# Designing a minibinder for a RidA family protein

The target is a RidA family protein from Streptomyces.

Target sequence: MSSDAVRRISSGGPYEDAIGYSRAVRLPNGLVLVSGCTAADGGGPYDQAVAAFGVAFDALAQAGLGPEHVVRTRMYITHARDVDDVGRAHKELFDAVRPAASMIIVSGFVDPGMVVEVEVEAFGPVGEESA

Starting binder: RRVRPEVLAAIDPNGRPVDPARVRAYPLAADEDNAVIAFIRPSPDGRGERAAQQTVDLRALRFDADDAAVATIRVRGYRVRARLTLLN

Folding the sequences together gives this model.
């Protein structure tokens, strides 16, 4: 009843207004979808992956969830050679959670300095704002 | 079972104190015996972030009346002192 609406979460980033998207949305059934996250001025692919997941975790926290609620990850990378570094970041963050995961090679991102972008989907109890 | 970590202090692999606000701790899993916690802390050059997870043996800790205990957790050469609170 009280959770029949989609909740939209903003992080105040300039692209949200420019392109018309939310940092995350929480569906009435308890699913939270987090928009693609990148890290500004990150180091190599491992460092960028860790920082990007950190941005996603901050968004989950606004929805009352955390990494333990993540059921799906997607890792987008620009170079096949970076699979092991990004996979290691994912293992170090999620080995105890074991979400469904994809790693996909893409031609590039909005910011040409970025080599990793991540998405997460999380699921948590409806009606609880902090787990 | 859930465990809420709070980082109180951290020392890097060179023995230098690190601002505890820069070491983020996230609970991943817990049962009666163990808690698994992910840590994100600064890379050595300060320009990036690094992750690791650690399993903490809850049986080795002494919880006070507020269901809290302090643990020293080794994370890839860091020593992190954290308060762990048991949640229902």
């Amino acid at each position: 009843m009280s959770s029949d609406a989609v909740r939209r979460i903003s992080s105040g980033g300039p692209y949200e207004d420019a392109i018309g998207y939310s940092r995350a949305v929480r569906l009435p059934n308890g699913l939270v979808l987090v928009s693609g996250c990148t890290a500004a001025d990150g180091g190599g692919p491992y460092d960028q992956a860790v920082a990007a997941f950190g941005v996603a975790f901050d968004a989950l926290a606004q929805a009352g969830l955390g990494p333990e609620h993540v059921v799906r990850t997607r890792m987008y990378i620009t170079h096949a050679r970076d699979v092991d570094d990004v996979g290691r970041a994912h293992k170090e963050l999620f080995d105890a959670v074991r979400p469904a995961a994809s790693m996909i090679i893409v031609s590039g991102f909005v910011d040409p300095g970025m080599v990793v972008e991540v998405e997460v989907e999380a699921f948590g109890p409806v009606g609880e704002e902090s787990a | 079972r859930r465990v809420r970590p709070e980082v109180l202090a951290a020392i890097d692999p060179n023995g230098r104190p690190v601002d505890p606000a820069r070491v983020r701790a996230y609970p991943l899993a817990a049962d009666e015996d163990n808690a698994v916690i992910a840590f994100i802390r600064p890379s050595p050059d300060g320009r990036g972030e690094r992750a690791a997870q650690q399993t903490v043996d809850l049986r080795a800790l002494r919880f006070d009346a507020d269901d809290a205990a302090v643990a020293t957790i080794r994370v890839r050469g860091y020593r992190v002192r954290a308060r762990l609170t048991l949640l229902n």

All structures and binding outcomes here are computed predictions, not measurements.

## 1. R2Y + A52P

Problem: Binder Arg2 forms a salt bridge with target Glu68, while binder Ala52 grazes target Glu92. How does R2Y + A52P compare with the start?

Solution: It ranks worse, with no reliable binding pose. The lost charge pair or a proline disrupting its strand could be responsible.

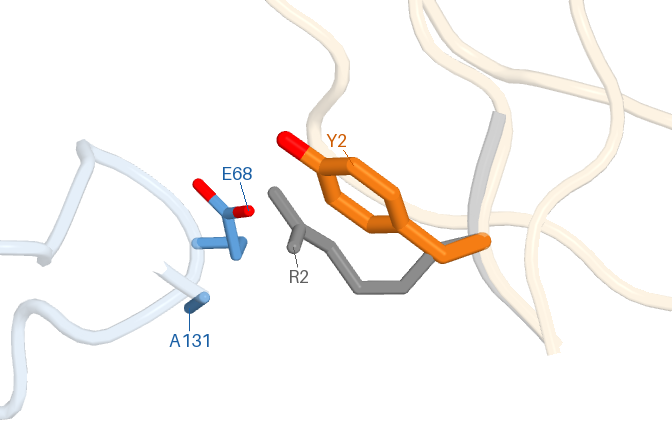
R2Y overlaid on the earlier pose near target Glu68, with the old side chain gray, the new orange and target residues blue. The close-ups each come from a single predicted structure, whose polar contacts are dashed; a bond that most other predictions lack is treated as absent in the text.

## 2. Y26K

Problem: Binder Tyr26, on strand 2, rests against target Phe57 and Pro67. What does Y26K do?

Solution: Predicted affinity is lower, and the binder's placement becomes uncertain. Charged lysine probably suits this nonpolar patch less than a ring does.

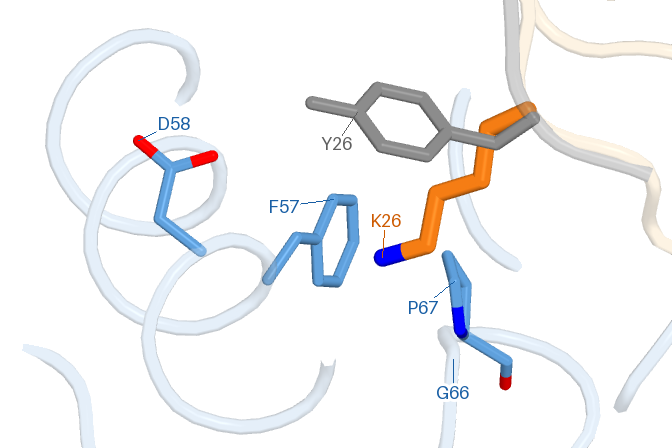
Y26K overlaid on the earlier pose near target Phe57 and Pro67.

## 3. R47E + R76Y

Problem: In the binder's loops, Arg47 skims target Asp41, Gly42 and Gly43, and Arg76 pairs with target Glu92. How does R47E + R76Y fare?

Solution: The variant underperforms in silico and lacks a dependable pose. Repulsion from target Asp41 or the missing salt bridge may explain this.

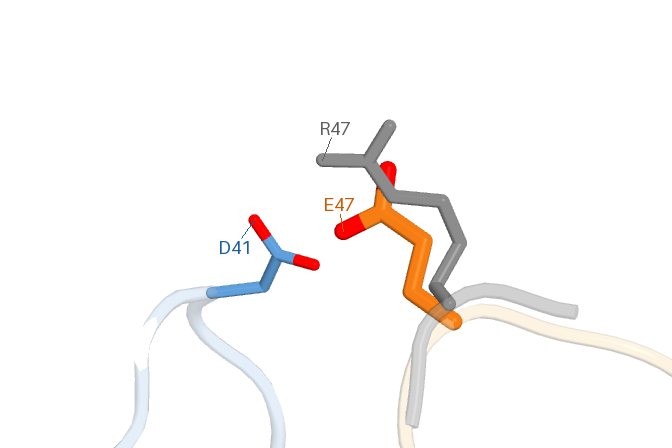
R47E beside target Asp41.

## 4. L28H

Problem: Binder Leu28 nestles against target Pro67, Ala96 and Val97. What follows from L28H?

Solution: The swap is predicted to be harmful. Its contacts are unresolved, but polar histidine likely fits these hydrophobic neighbors poorly.

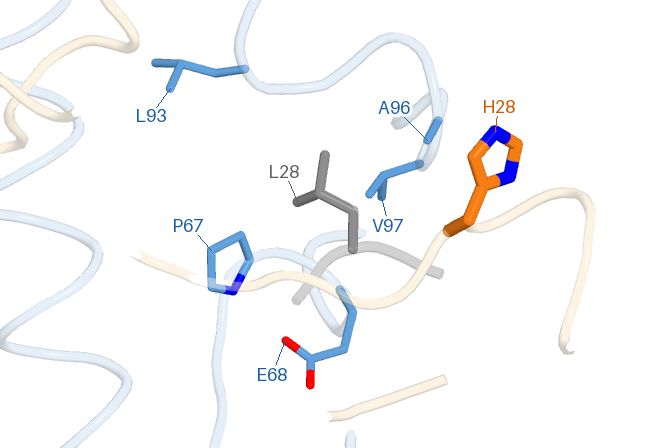
L28H overlaid on the earlier pose near target Pro67, Ala96 and Val97.

## 5. R24K + Y26I

Problem: Binder Arg24 pairs with target Asp58, and binder Tyr26 covers target Phe57 and Pro67. Where does R24K + Y26I rank?

Solution: It ranks worse, without a trustworthy pose. Charge and hydrophobicity survive, suggesting that reach or shape matters.

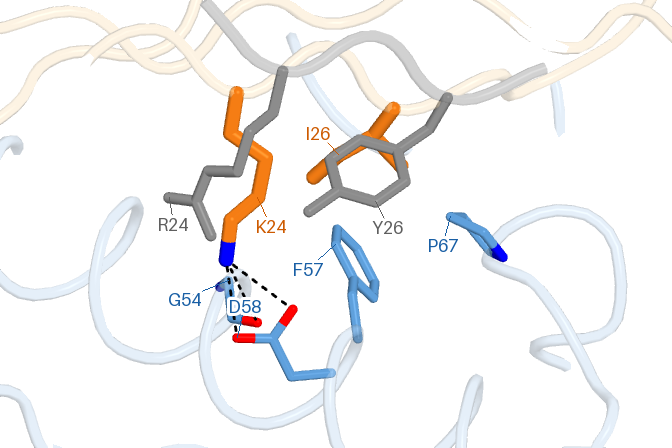
R24K + Y26I near target Phe57, Asp58 and Pro67.

## 6. E49D + Q53N

Problem: Binder Glu49 brushes target Tyr46, Asp47, Val50 and Ala51. Binder Gln53 contacts target Asp95 and hydrogen-bonds to the target backbone at Lys91 and Glu92. What does E49D + Q53N change?

Solution: Predicted affinity is about the same, so the start remains the running best. Binder Asp49 stays peripheral, and Asn53 keeps only the bond to target Glu92. The lost contacts appear dispensable.

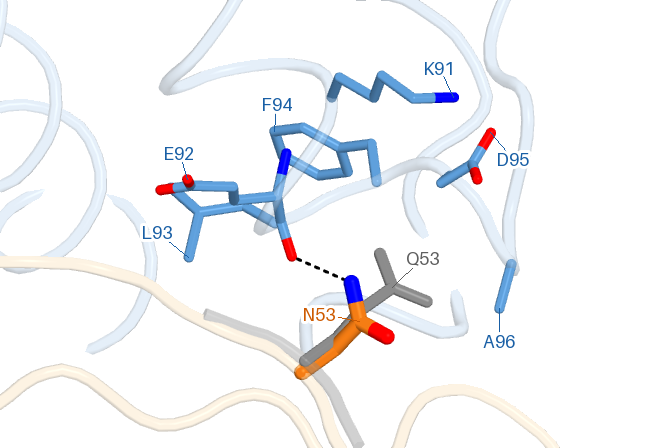
Q53N near target Lys91, Glu92 and Asp95.

## 7. R47K

Problem: Binder Arg47 lightly touches the target loop from Asp41 to Gly43. What is the effect of R47K?

Solution: It ranks better and becomes the running best. Lys47 also grazes target Asp47, which gains hydrogen bonds from binder Ser43 and, backbone to backbone, binder Glu49. Lysine may let the loop settle while preserving its charge.

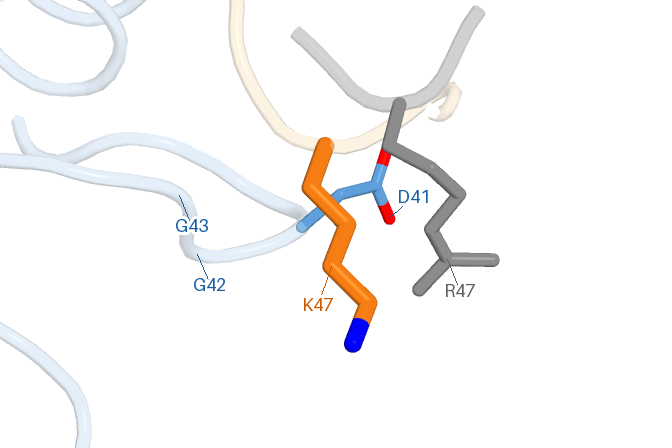
R47K beside target Asp41, Gly42 and Gly43.

## 8. P27L + A51S

Problem: Binder Pro27 skims target Glu68. Binder Ala51, on strand 4, contacts target Val50 and Leu93, and its backbone bonds to target Tyr46. How does P27L + A51S perform?

Solution: It outperforms the running best in silico, and both swaps are kept. Ser51 adds hydrogen bonds to target Tyr46 and Glu92, while Leu27 brushes target Pro67 and Glu68. The new bonds may outweigh packing lost at target Leu93, Ala96 and Val97, though neither swap is tested alone.

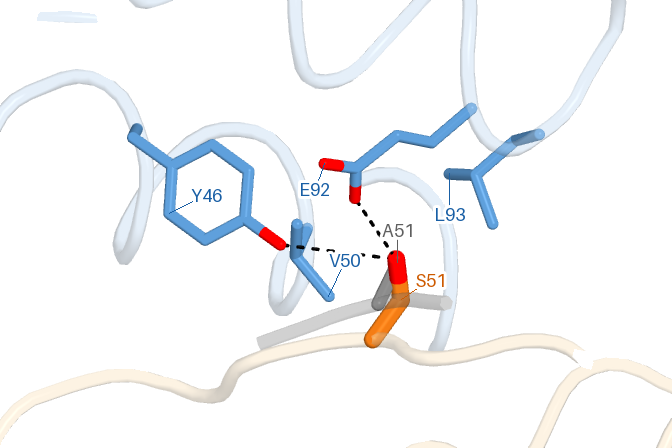
A51S among target Tyr46, Val50, Glu92 and Leu93.

## 9. R24G + L27Y

Problem: Binder Arg24 forms a salt bridge with target Asp58, and binder Leu27 grazes target Pro67 and Glu68. What happens with R24G + L27Y?

Solution: Predicted affinity is far lower, and no convincing pose emerges. Glycine removes the charge and may loosen strand 2, but tyrosine could also contribute.

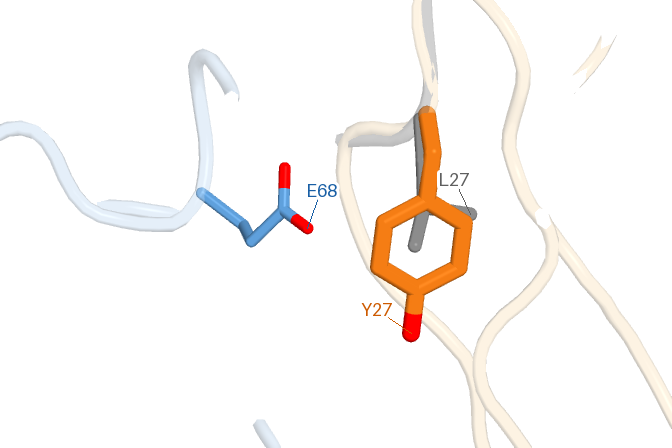
L27Y beside target Glu68.

## 10. L27Y + G48M

Problem: Binder Leu27 brushes target Pro67 and Glu68, while the backbone of binder Gly48 hydrogen-bonds to target Asp41 and Gly42. How does L27Y + G48M compare?

Solution: It is far inferior by the score, with uncertain placement. The loop may need glycine's flexibility, or Tyr27, shared with the previous variant, may fit badly.

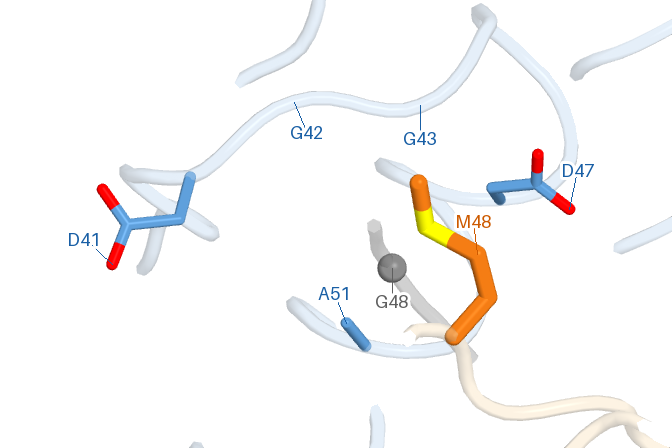
G48M near target Asp41, Gly42 and Asp47.

## 11. Y26I + A29V

Problem: Binder Tyr26 contacts target Phe57 and Pro67 and now hydrogen-bonds to target Asp58. Binder Ala29 just reaches target Ala96. What does Y26I + A29V do?

Solution: It ranks far worse. The binder adopts another pose, with Ile26 against target Phe57 and Asp58, and Val29 against target Leu93. Losing tyrosine may remove an anchor, although valine could share the blame.

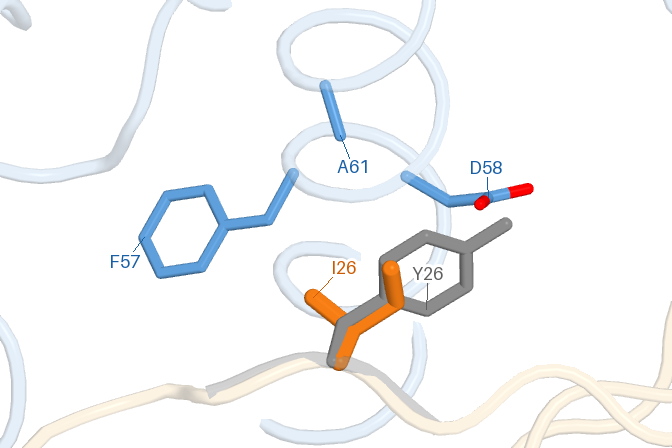
Y26I near target Phe57, Asp58 and Ala61, with the old binder overlaid on the new pose.

## 12. L27F + R41Y

Problem: Binder Leu27 skims target Pro67 and Glu68, while binder Arg41 has no lasting target contact. Where does L27F + R41Y rank?

Solution: Superior by the score, it becomes the running best. Phe27 lies against target Glu68, and Tyr41 finds no steady partner. Binder Leu28 regains target Ala96 and Val97, and binder Ile40 regains target Leu93, though the bond to target Gly42 goes. Better packing plausibly helps, but the swaps' shares are unknown.

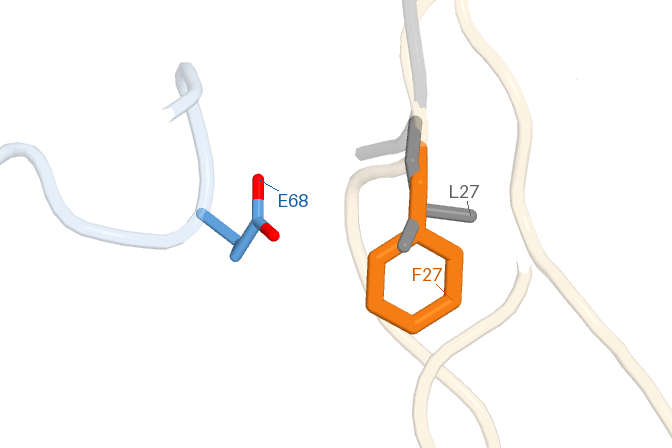
L27F beside target Glu68.

## 13. F27N + S51A

Problem: Binder Phe27 leans on target Glu68, and binder Ser51 hydrogen-bonds to target Tyr46 and Glu92. What comes of F27N + S51A?

Solution: The pair is predicted to be very harmful. Asn27 only grazes target Pro67 and Glu68, binder Ala51 lacks the hydroxyl's bonds, and binder Asp45 nears the like-charged target Asp47. Any of these may contribute.

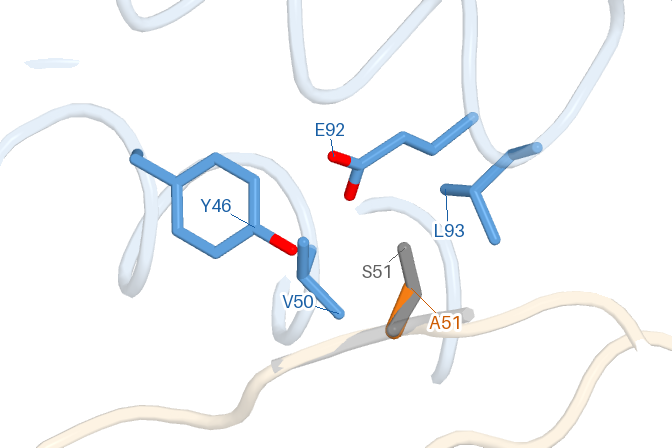
S51A among target Tyr46, Val50, Glu92 and Leu93.

## 14. E49Q

Problem: Binder Glu49 rests on target Ala51 and shares a backbone hydrogen bond with target Asp47. How does E49Q fare?

Solution: It underperforms in silico. Gln49 keeps the packing, but both it and binder Ser43 lose their bonds to target Asp47. Since aspartate was tolerated earlier, negative charge here may help position the neighboring loop.

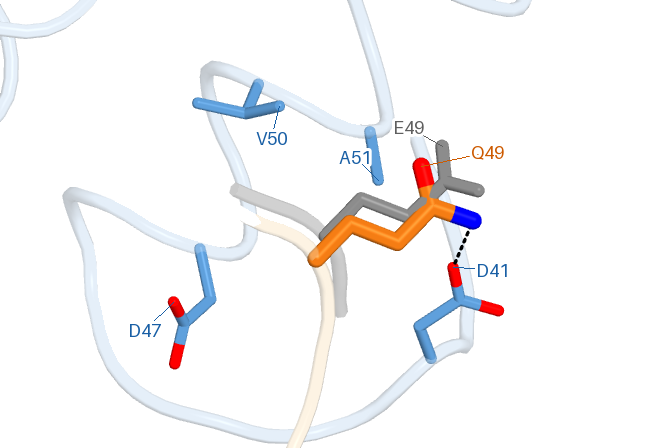
E49Q near target Asp47 and Ala51.

## 15. Y26G

Problem: Binder Tyr26 engages target Phe57, Asp58 and Pro67. What is the effect of Y26G?

Solution: Predicted affinity is much lower. Gly26 scarcely reaches target Pro67. Binder Arg24 gains contacts with target Gly54 and Asp58, apparently too little to replace the ring.

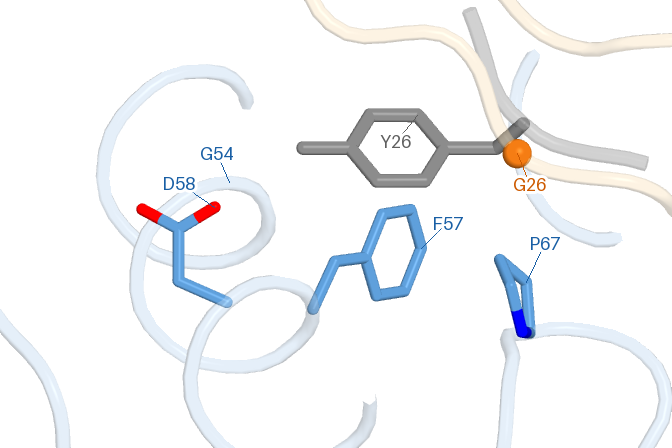
Y26G near target Gly54, Phe57, Asp58 and Pro67.

## 16. I40P + R50K

Problem: Binder Ile40 sits against target Val50, Phe57 and Leu93. Binder Arg50 lies on target Tyr46 and pairs with target Asp47, near the like-charged target Arg88. How does I40P + R50K compare?

Solution: It ranks far worse and cannot be placed reliably. Proline may distort strand 3, and lysine may not reproduce arginine's contacts.

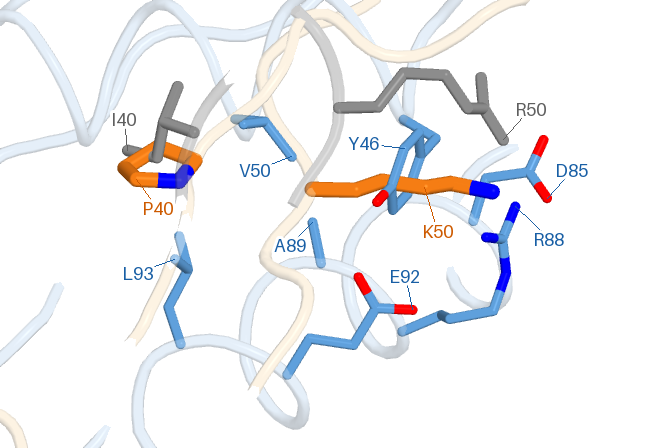
I40P + R50K overlaid on the earlier pose near target Tyr46, Val50 and Leu93.

## What this target wants from a binder

The overall best is variant 12, carrying R47K + A51S + P27F + R41Y relative to the start. It ranks far better than the start, and its interface is predicted with confidence.

Final binder: RRVRPEVLAAIDPNGRPVDPARVRAYFLAADEDNAVIAFIYPSPDGKGERSAQQTVDLRALRFDADDAAVATIRVRGYRVRARLTLLN

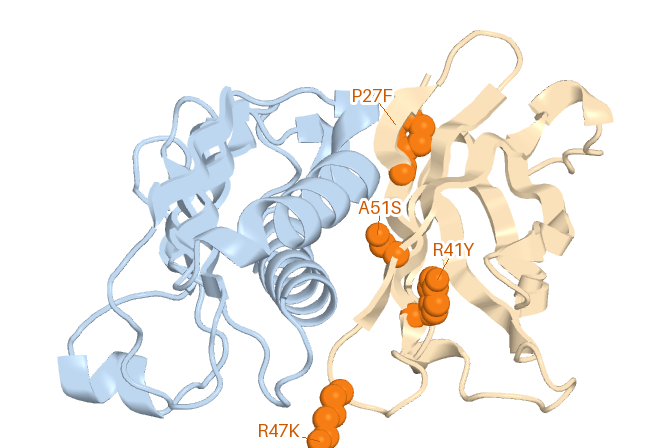
The final complex, with the target pale blue, the binder pale orange and changed side chains as orange spheres.

The predictions favor a hydrophobic center: binder Tyr26 on target Phe57 and Pro67, binder Leu28 on target Pro67, Ala96 and Val97, and binder Ile40 on target Val50, Phe57 and Leu93. Single swaps support the binder's Tyr26 and Leu28, along with its Lys47 and acidic Glu49 beside target Asp47.

Paired swaps, less conclusively, favor phenylalanine at binder position 27 and a small hydroxyl at 51. They also support keeping binder Arg2, Arg24, Arg50 and Arg76 opposite target Glu68, Asp58, Asp47 and Glu92, respectively.

On the binder, the predictions disfavor removing the ring at 26, making 28 polar or neutralizing 49. More tentatively, they argue against tyrosine at 27, bulk at Gly48, and proline at strand positions 40 and 52.